Scientist: The target is the UPF0235 protein EYQ54_06265 from a Myxococcales bacterium, possibly just one domain of it. The site spans helices, strands and the loops between them.

The target sequence is: MADFPIPKSSPPEPPSASALHVESGPDWVGFWIHVTPRARQERIRGCHGDALRVAVKEPPVGGKANRACQALLAQALGVPRAAIDLDPAARGRRKRVRAHGDPEQLRIRLGALAARARLG

The starting binder, an antibody Fv numbered sequentially along each chain, is: VH: QVQLVQSGGGVVQPRRSLRLSCAASGFTFSKYYMHWVRQAPGKGLEWVAVIFYSGSRTYYADSVKGRFTVSRDNSKNTLYLQMNSLRAEDTSVYYCARLAWGGFGSGDYYEYIDTWGQGTLVTVSS VL: QPVLTQPPSASGSPGQRVTISCSGSSSFSSMDYVNWYQQLPGTAPKLLIYSANKRPSGVPDRFSGSKSGTSASLAISGLQSEDEAVYYCAAEPGLFSRGEVFGGGTKLTVL

Co-folded model of the target and the binder:
């Protein structure tokens, strides 16, 4: 296996590859989330497999956790709540999300969220 | 100064059509989600429709779905509401409305209508 | 059907405190982002309170908001004659809501 030379003034190491798979359309991005309901704090941080970790305080009943996810994703991605769709066909804690907006900007924001260290 | 100036109202018969216009000035129109909200005489406010900043997505209240179409022309800074198959219960003052949103992080997030047009009366009578 | 319920009317004398309630039907899980709009006679609505308890620039501090569970309240202290208006609470219900649901409005009379 051939070694590649490293420049004298090496740039910082590239960030670790995110496990998050992001599907892009003309005005949207699609990705998986893994939802932790009844959390003590609401947060979006890191990945559970190929899914973005999303913790919400709301219980997993009556659509409450889903609405809390919509609101939290809207905040983290910088879009109105109307721009966040969750796919109801996904069962359990794993949910498909489509976020509408500028795909380049949304992909950058998703990458930053996926790369964050998980807080306990 | 942010302004929304409306036009296109009037008196029409049932099952006829009408198109409302809302001219925006004082802000970058193409960066904002826009809404229509209506108010029947002597009644409260009812959300009607939203259109995304690019015009790529629209959503409607069940009461108007299939009959009303919201659209925008970002080159003319104008929002439209095409109202087809009008009914007596559509009689209202119609407001165009600008959505403001921001504040990233828990406790700082906001989303509300920060600017309303002056309102346009549509009367549907036989 | 998501519904926000407000009393149809409220009244108070100048200088007094009045409160206006807003109750969400089962479609609502919280009032964290409820907004309040003031509509003076013959005018378009204007934002008064956002995110349950925050005032935009230019709204006097005698207007305040609070929330508890699926209910919210607008309080007006030091009531003045120019506060005579209709007050609407507004919130987005459940998943896939794309716009605000408005309460029925409370007509405030200053006696």
């Amino acid at each position: 296996m051939a070694d590649f030379p490293i420049p004298k003034s090496s740039p910082p190491e590239p960030p670790s590859a995110s496990a998050l798979h992001v599907e892009s359309g003309p005005d949207w991005v699609g990705f998986w989330i893994h939802v932790t309901p009844r959390a003590r704090q609401e947060r979006i941080r890191g990945c559970h497999g190929d899914a973005l970790r999303v913790a919400v305080k709301e219980p997993p009943v009556g659509g409450k956790a889903n609405r809390a996810c919509q609101a939290l994703l809207a905040q983290a991605l910088g879009v109105p709540r109307a721009a966040i769709d969750l796919d109801p066909a996904a069962r359990g804690r794993r949910k498909r999300v489509r976020a509408h907006g500028d795909p380049e900007q949304l992909r950058i924001r998703l990458g930053a969220l996926a790369a964050r260290a998980r807080l306990g | 100064q942010v302004q929304l100036v409306q036009s296109g109202g009037g008196v029409v018969q049932p099952r006829r059509s009408l198109r409302l216009s809302c001219a925006a000035s004082g802000f970058t129109f193409s960066k904002y989600y826009m809404h229509w909200v209506r108010q029947a005489p002597g009644k409260g406010l009812e959300w009607v429709a939203v259109i995304f900043y690019s015009g790529s997505r629209t959503y409607y209240a069940d009461s108007v779905k299939g009959r009303f179409t919201v659209s925008r022309d970002n080159s003319k800074n104008t929002l439209y509401l095409q109202m087809n198959s009008l009914r007596a219960e559509d009689t209202s003052v119609y407001y165009c409305a600008r959505l403001a949103w921001g504040g990233f992080g828990s406790g700082d997030y906001y989303e509300y209508i920060d600017t309303w047009g002056q309102g346009t009366l549509v009367t549907v009578s036989s | 059907q998501p519904v926000l319920t407000q009393p149809p009317s409220a009244s108070g004398s100048p200088g007094q405190r009045v409160t206006i309630s807003c109750s969400g039907s089962s479609s609502f899980s919280s009032m964290d982002y409820v907004n309040w709009y003031q509509q003076l006679p013959g005018t378009a609505p204007k934002l008064l309170i956002y995110s349950a308890n925050k005032r935009p620039s230019g709204v006097p501090d005698r207007f305040s908001g609070s929330k508890s569970g699926t209910s919210a309240s607008l309080a007006i202290s030091g009531l003045q004659s120019e506060d005579e208006a209709v007050y609407y609470c507004a919130a987005e219900p459940g998943l896939f809501s794309r716009g605000e649901v408005f309460g029925g409005g409370t007509k405030l009379t200053v006696l």

Colleague: The structures and binding outcomes are all computed, with no measured affinities behind them. Each trial changes the best design so far and is compared with it.

Scientist: What does heavy-chain Tyr53→Phe do in CDR-H2?

Colleague: It is predicted to boost binding, and it is carried forward. Tyrosine lies against target Gly101 and hydrogen-bonds to the backbone of target Asp102. Phenylalanine keeps only the packing. The contacts don't explain the gain, though the hydroxyl's bond may not repay the cost of shedding water.

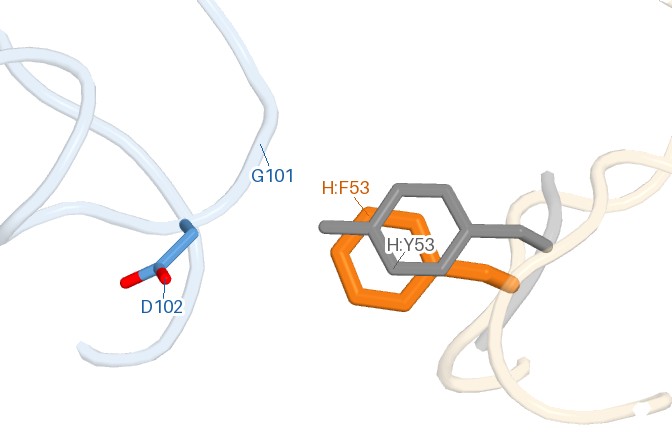
Heavy-chain Tyr53→Phe beside target Gly101 and Asp102, with the old side chain gray, the new one orange and target residues blue. The close-ups each come from a single predicted structure, whose polar contacts are dashed; the text counts only contacts that most of the models share.

Scientist: And light-chain Leu95→Ser, in CDR-L3?

Colleague: That brings a large predicted loss. Leucine nestles against target Asn66, Gln70 and Leu86, with a backbone hydrogen bond to Gln70. With serine, the model finds no reliable placement for the antibody. A small polar group probably cannot replace that hydrophobic bulk.

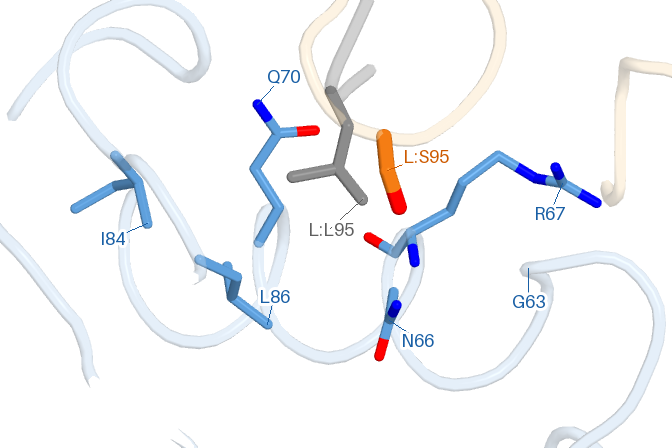
Light-chain Leu95→Ser with target Asn66, Gln70, Leu86 and nearby residues.

Scientist: How does light-chain Ser29→Thr fare in CDR-L1?

Colleague: Computed binding goes down. Serine only grazes target Glu58, and threonine brushes target Arg67 instead. Light-chain Tyr33 also loses its hydrogen bond to target Gln75. The added methyl may nudge the loop, but such faint contacts leave the cause uncertain.

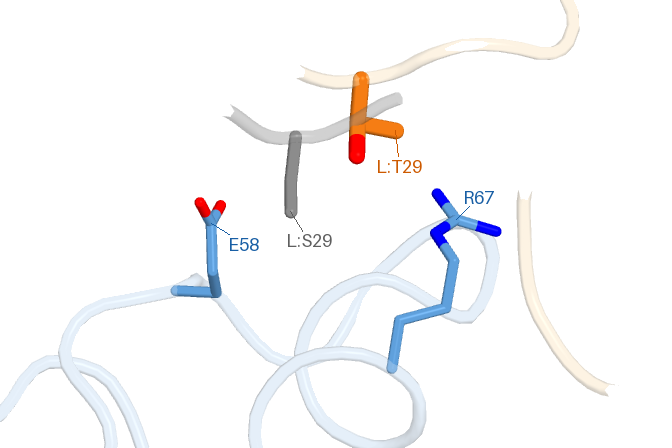
Light-chain Ser29→Thr with target Glu58 and Arg67.

Scientist: What about heavy-chain Gly103→Val, in CDR-H3?

Colleague: It is predicted to bind far worse. Glycine makes only glancing contact with target Gln75, yet valine leaves the complex without a dependable pose. The loop may need a backbone shape that glycine allows, or it may lack room for a branched side chain.

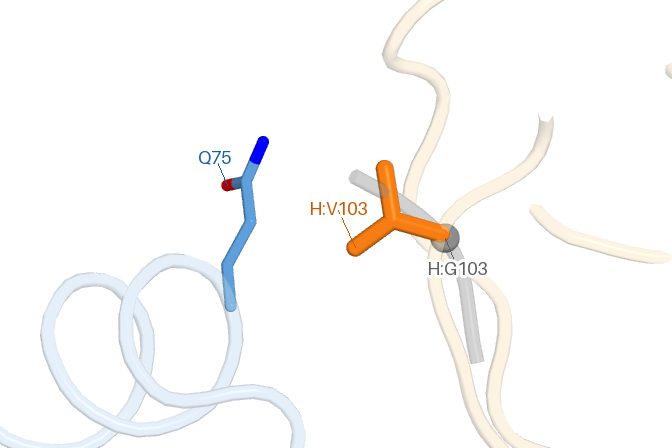
Heavy-chain Gly103→Val near target Gln75.

Scientist: Further along that loop, what comes of heavy-chain Glu111→Leu?

Colleague: Computed binding goes down sharply. Glutamate rests on target Pro80 and hydrogen-bonds to the backbone of target Arg81. Leucine keeps the packing, but its side chain cannot accept a hydrogen bond. Light-chain Leu95 also leaves target Leu86, and light-chain Arg98 loses its bond to target Ala82. Although heavy-chain Arg57 escapes the like charge of target Arg98, the overall picture suggests a lost polar anchor.

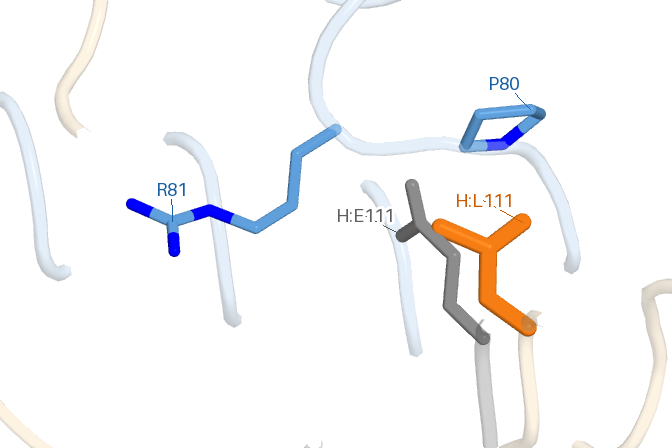
Heavy-chain Glu111→Leu with target Pro80 and Arg81.

Scientist: In CDR-H1, what happens with heavy-chain Tyr33→Thr?

Colleague: The design is much less likely to bind, by the model. The tyrosine ring sits against target Pro80, and with threonine no convincing pose emerges. Aromatic faces pair well with proline rings, and a short, branched side chain probably cannot supply that surface.

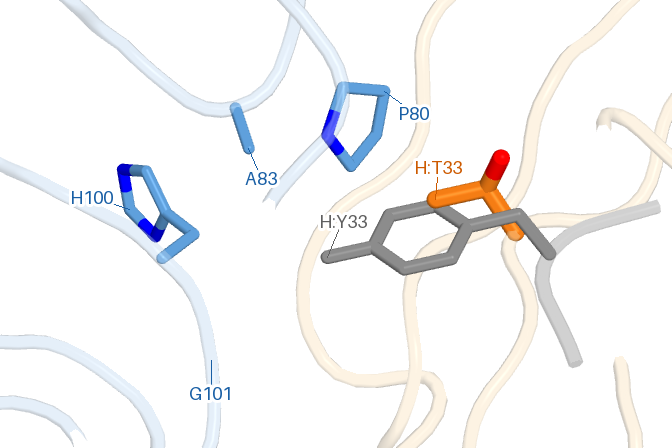
Heavy-chain Tyr33→Thr with target Pro80, Ala83, His100 and Gly101.

Scientist: And heavy-chain Tyr33→Phe?

Colleague: That gives a predicted gain and joins the best design so far. Phenylalanine keeps target Pro80 and adds target Ala82 and Ala83, while heavy-chain Trp101 gains packing against target Gly78. Light-chain Tyr33 loses its bond to target Gln75, evidently a tolerable cost here. Without the hydroxyl, the ring seems to suit this nonpolar patch better.

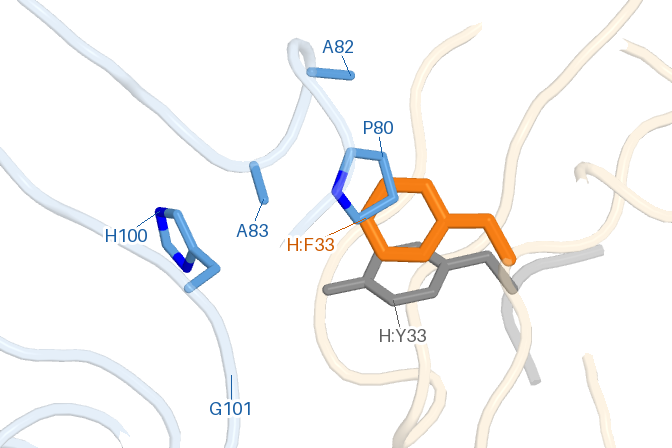
Heavy-chain Tyr33→Phe with target Pro80, Ala82, Ala83 and nearby residues.

Scientist: From there, what does heavy-chain Phe33→Met do?

Colleague: Computed binding stays about level, so phenylalanine remains. Methionine holds target Pro80 but gives up both alanines. In CDR-H3, heavy-chain Phe104 gains target Arg109, while heavy-chain Trp101 and Tyr109 lose some packing. A long, flexible hydrophobic side chain can apparently stand in for the ring.

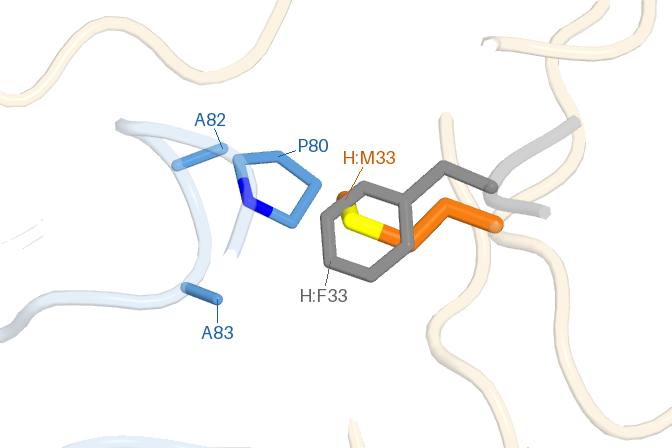
Heavy-chain Phe33→Met with target Pro80, Ala82 and Ala83.

Scientist: Back in CDR-L3, how about light-chain Arg98→Thr?

Colleague: It is predicted to diminish binding. Arginine forms a salt bridge with target Asp85 and a hydrogen bond to the backbone of target Ala82. Threonine merely leans on Ala82, presumably too short and lacking the charge to replace those links.

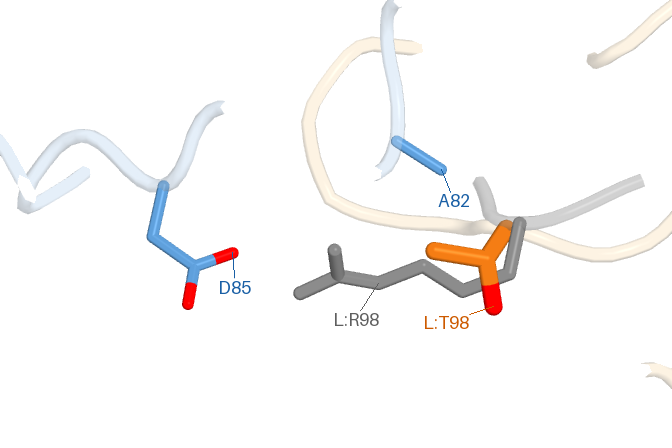
Light-chain Arg98→Thr with target Ala82 and Asp85.

Scientist: What follows from heavy-chain Trp101→His, in CDR-H3?

Colleague: Computed binding goes up, and histidine is kept. Tryptophan covers the target loop at Gly78, Val79 and Pro80. Histidine still packs against the latter two and hydrogen-bonds to the Gly78 backbone. Heavy-chain Glu111 gains packing with target Arg81, and light-chain Glu92 gains a backbone hydrogen bond to target Arg67. The smaller polar ring may let the surfaces settle together.

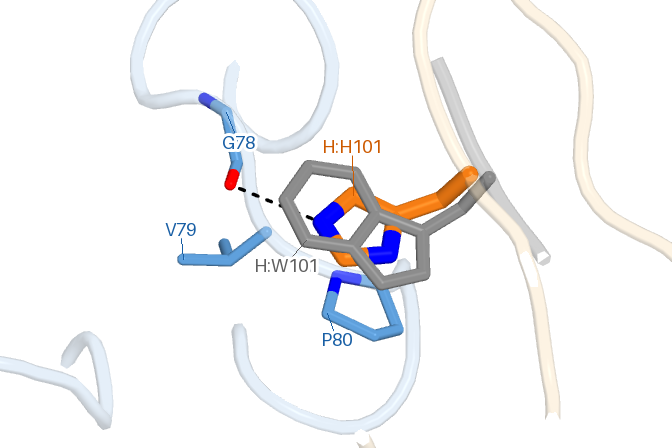
Heavy-chain Trp101→His with target Gly78, Val79 and Pro80.

Scientist: And heavy-chain Ser106→Lys, in the same loop?

Colleague: Predicted binding hardly moves, and the mutation is set aside. Serine skims target Gln75, whereas lysine finds no lasting partner, and heavy-chain Phe104 slips off target Gly78. This position appears peripheral.

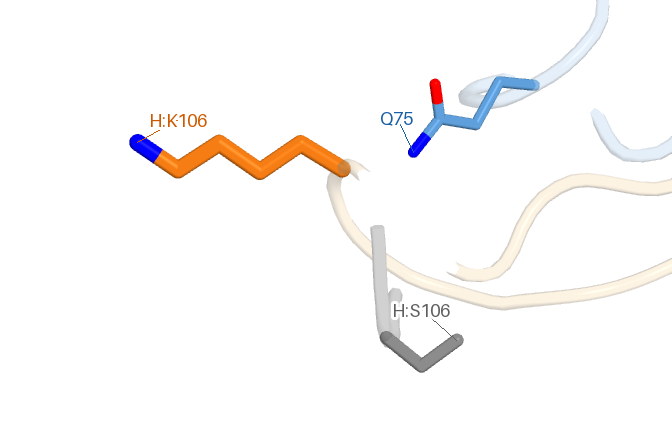
Heavy-chain Ser106→Lys near target Gln75, with the old binder laid onto the new pose.

Scientist: What does heavy-chain Ser54→Gly do in CDR-H2?

Colleague: It is predicted to bind about as well, so serine stays. Its hydrogen bond to target Asp27 disappears with glycine. So do a salt bridge from heavy-chain Arg57 to target Asp85 and a bond from heavy-chain Tyr109 to the target Val79 backbone. These links seem to contribute little on balance.

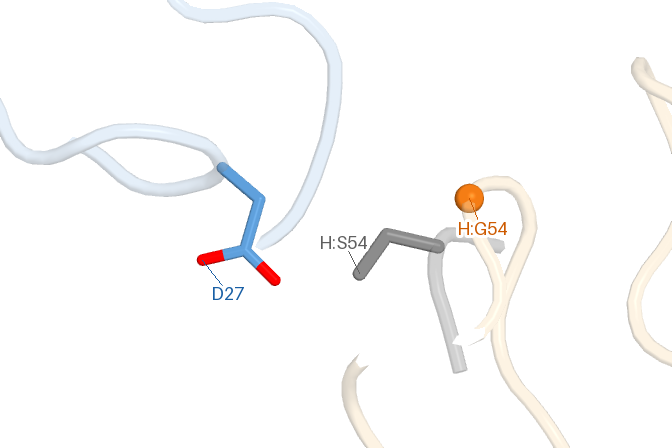
Heavy-chain Ser54→Gly near target Asp27.

Scientist: How does heavy-chain Phe33→Ile fare?

Colleague: It produces a large predicted loss. Isoleucine keeps target Pro80 but loses Ala82 and Ala83. Heavy-chain Phe53 also leaves Pro80, and light-chain Glu92 and Leu95 lose backbone bonds, despite new contacts from heavy-chain Phe104 and light-chain Ser29. Methionine gives up the same alanines without a penalty, so shape is the likelier cause: isoleucine, like threonine, branches right beside the backbone.

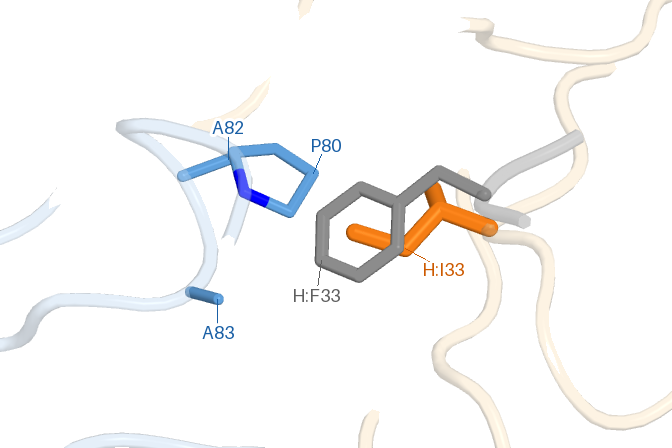
Heavy-chain Phe33→Ile with target Pro80, Ala82 and Ala83.

Scientist: What about heavy-chain Gly107→Asn, in CDR-H3?

Colleague: Computed binding is essentially unchanged, and glycine is retained. It lightly touches target Gln75, while asparagine makes no consistent contact. Light-chain Ser29 gains a hydrogen bond to target Arg67, as heavy-chain Phe104 and Tyr109 lose contacts with target Gly78 and Val79, respectively. This spot seems able to accommodate a polar side chain.

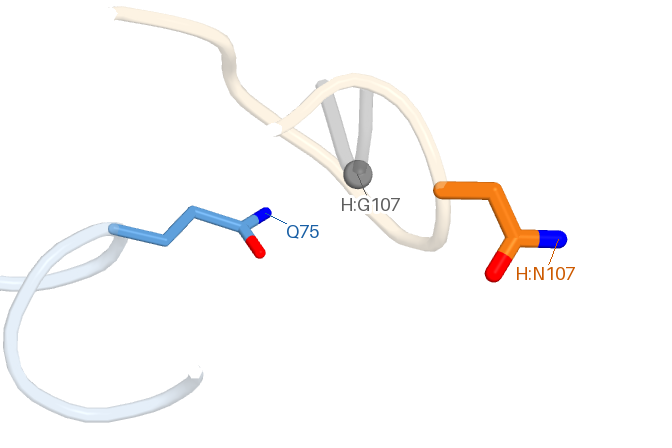
Heavy-chain Gly107→Asn near target Gln75.

Scientist: And light-chain Arg98→Lys?

Colleague: The design is more likely to bind, by the model, and becomes the best design so far. Lysine preserves both the salt bridge to target Asp85 and the bond to the target Ala82 backbone. Together with the threonine result, that points to a need for reach and positive charge. The contacts don't show why lysine beats arginine.

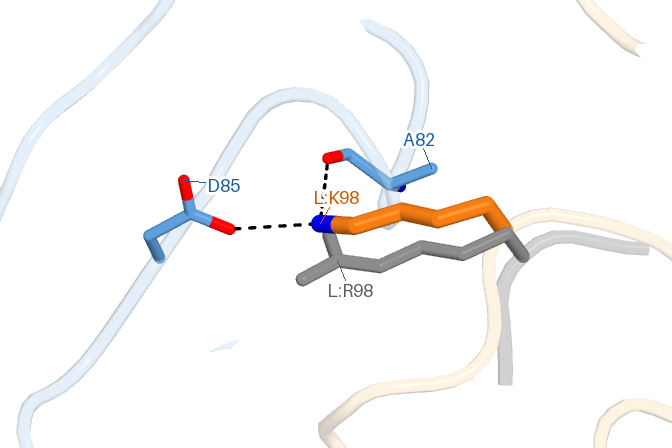
Light-chain Arg98→Lys with target Ala82 and Asp85.

Scientist: In CDR-L1, what comes of light-chain Ser30→Asp?

Colleague: There is no clear change in predicted binding, so it isn't adopted. Serine has no stable partner, and aspartate forms a salt bridge with target Arg67. Such a pairing may only offset the interactions with water that both charges give up.

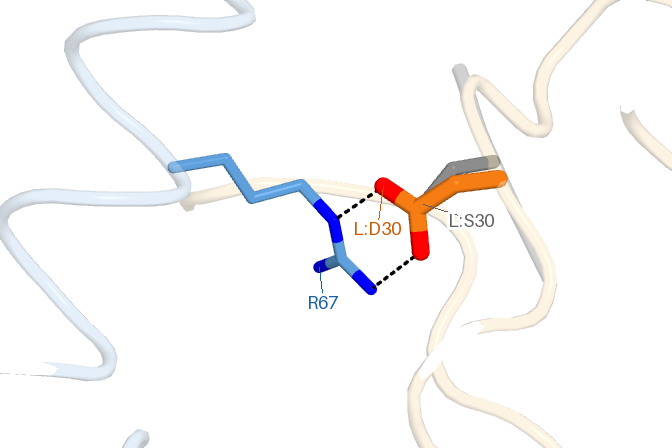
Light-chain Ser30→Asp near target Arg67.

Scientist: What does light-chain Leu95→Ser do in this background?

Colleague: It is predicted to bind worse, though the drop is smaller than before. Serine keeps none of leucine's contacts with target Asn66, Gln70 and Leu86. Heavy-chain Phe52 gains target Ala82, but heavy-chain Glu111 loses packing with target Arg81, and light-chain Tyr33 with target Ala71. The intervening mutations may cushion the loss, yet leucine's bulk still appears to matter.

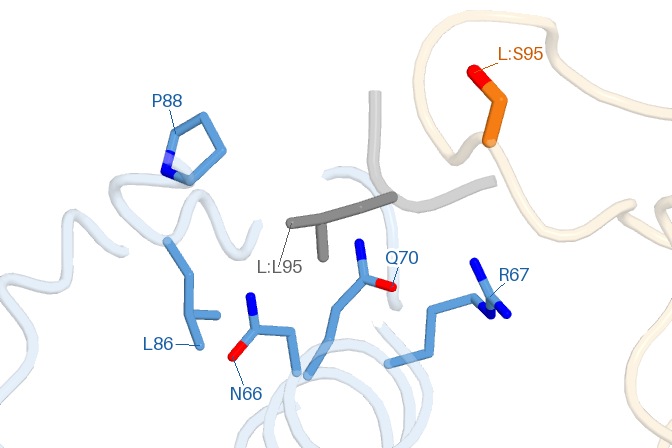
Light-chain Leu95→Ser with target Asn66, Gln70, Leu86 and nearby residues.

Scientist: Which design comes out best overall?

Colleague: The one with heavy-chain Tyr33→Phe + Tyr53→Phe + Trp101→His and light-chain Arg98→Lys. It is predicted to bind far better than the start, with a confidently modelled interface.

Its sequence is: VH: QVQLVQSGGGVVQPRRSLRLSCAASGFTFSKYFMHWVRQAPGKGLEWVAVIFFSGSRTYYADSVKGRFTVSRDNSKNTLYLQMNSLRAEDTSVYYCARLAHGGFGSGDYYEYIDTWGQGTLVTVSS VL: QPVLTQPPSASGSPGQRVTISCSGSSSFSSMDYVNWYQQLPGTAPKLLIYSANKRPSGVPDRFSGSKSGTSASLAISGLQSEDEAVYYCAAEPGLFSKGEVFGGGTKLTVL

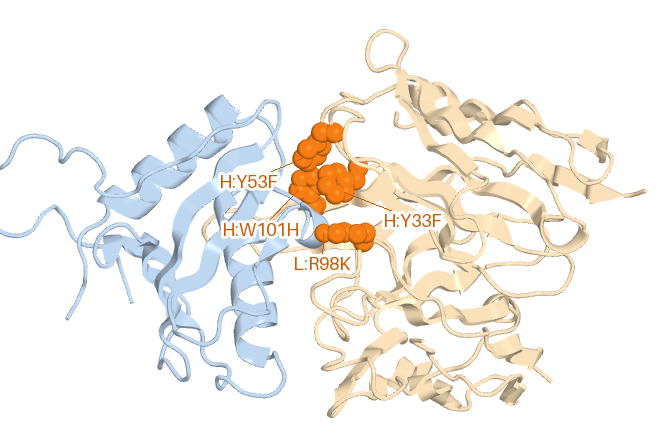
The whole final complex, with the target pale blue, the binder pale orange and side chains that differ from the start as orange spheres.

Scientist: So what does this target want from a binder?

Colleague: The predictions favor nonpolar cover around target Pro80, supported by well-placed polar groups. Heavy-chain position 33 suits phenylalanine or methionine, and heavy-chain 53 prefers phenylalanine to tyrosine. Histidine at heavy-chain 101 combines packing with a bond to the target Gly78 backbone. Heavy-chain Glu111 meets both the backbone and the charge of target Arg81. Light-chain 98 needs a long, positive side chain for target Asp85, with lysine the best tried, and light-chain 95 needs leucine's bulk against target Asn66, Gln70 and Leu86.

The predictions argue against threonine or isoleucine at heavy-chain 33, valine in place of heavy-chain Gly103, leucine at heavy-chain 111, serine at light-chain 95, and threonine at light-chain 29 or 98. The changes tried at heavy-chain 54, 106 and 107 and light-chain 30 make little computed difference, even when one adds a salt bridge.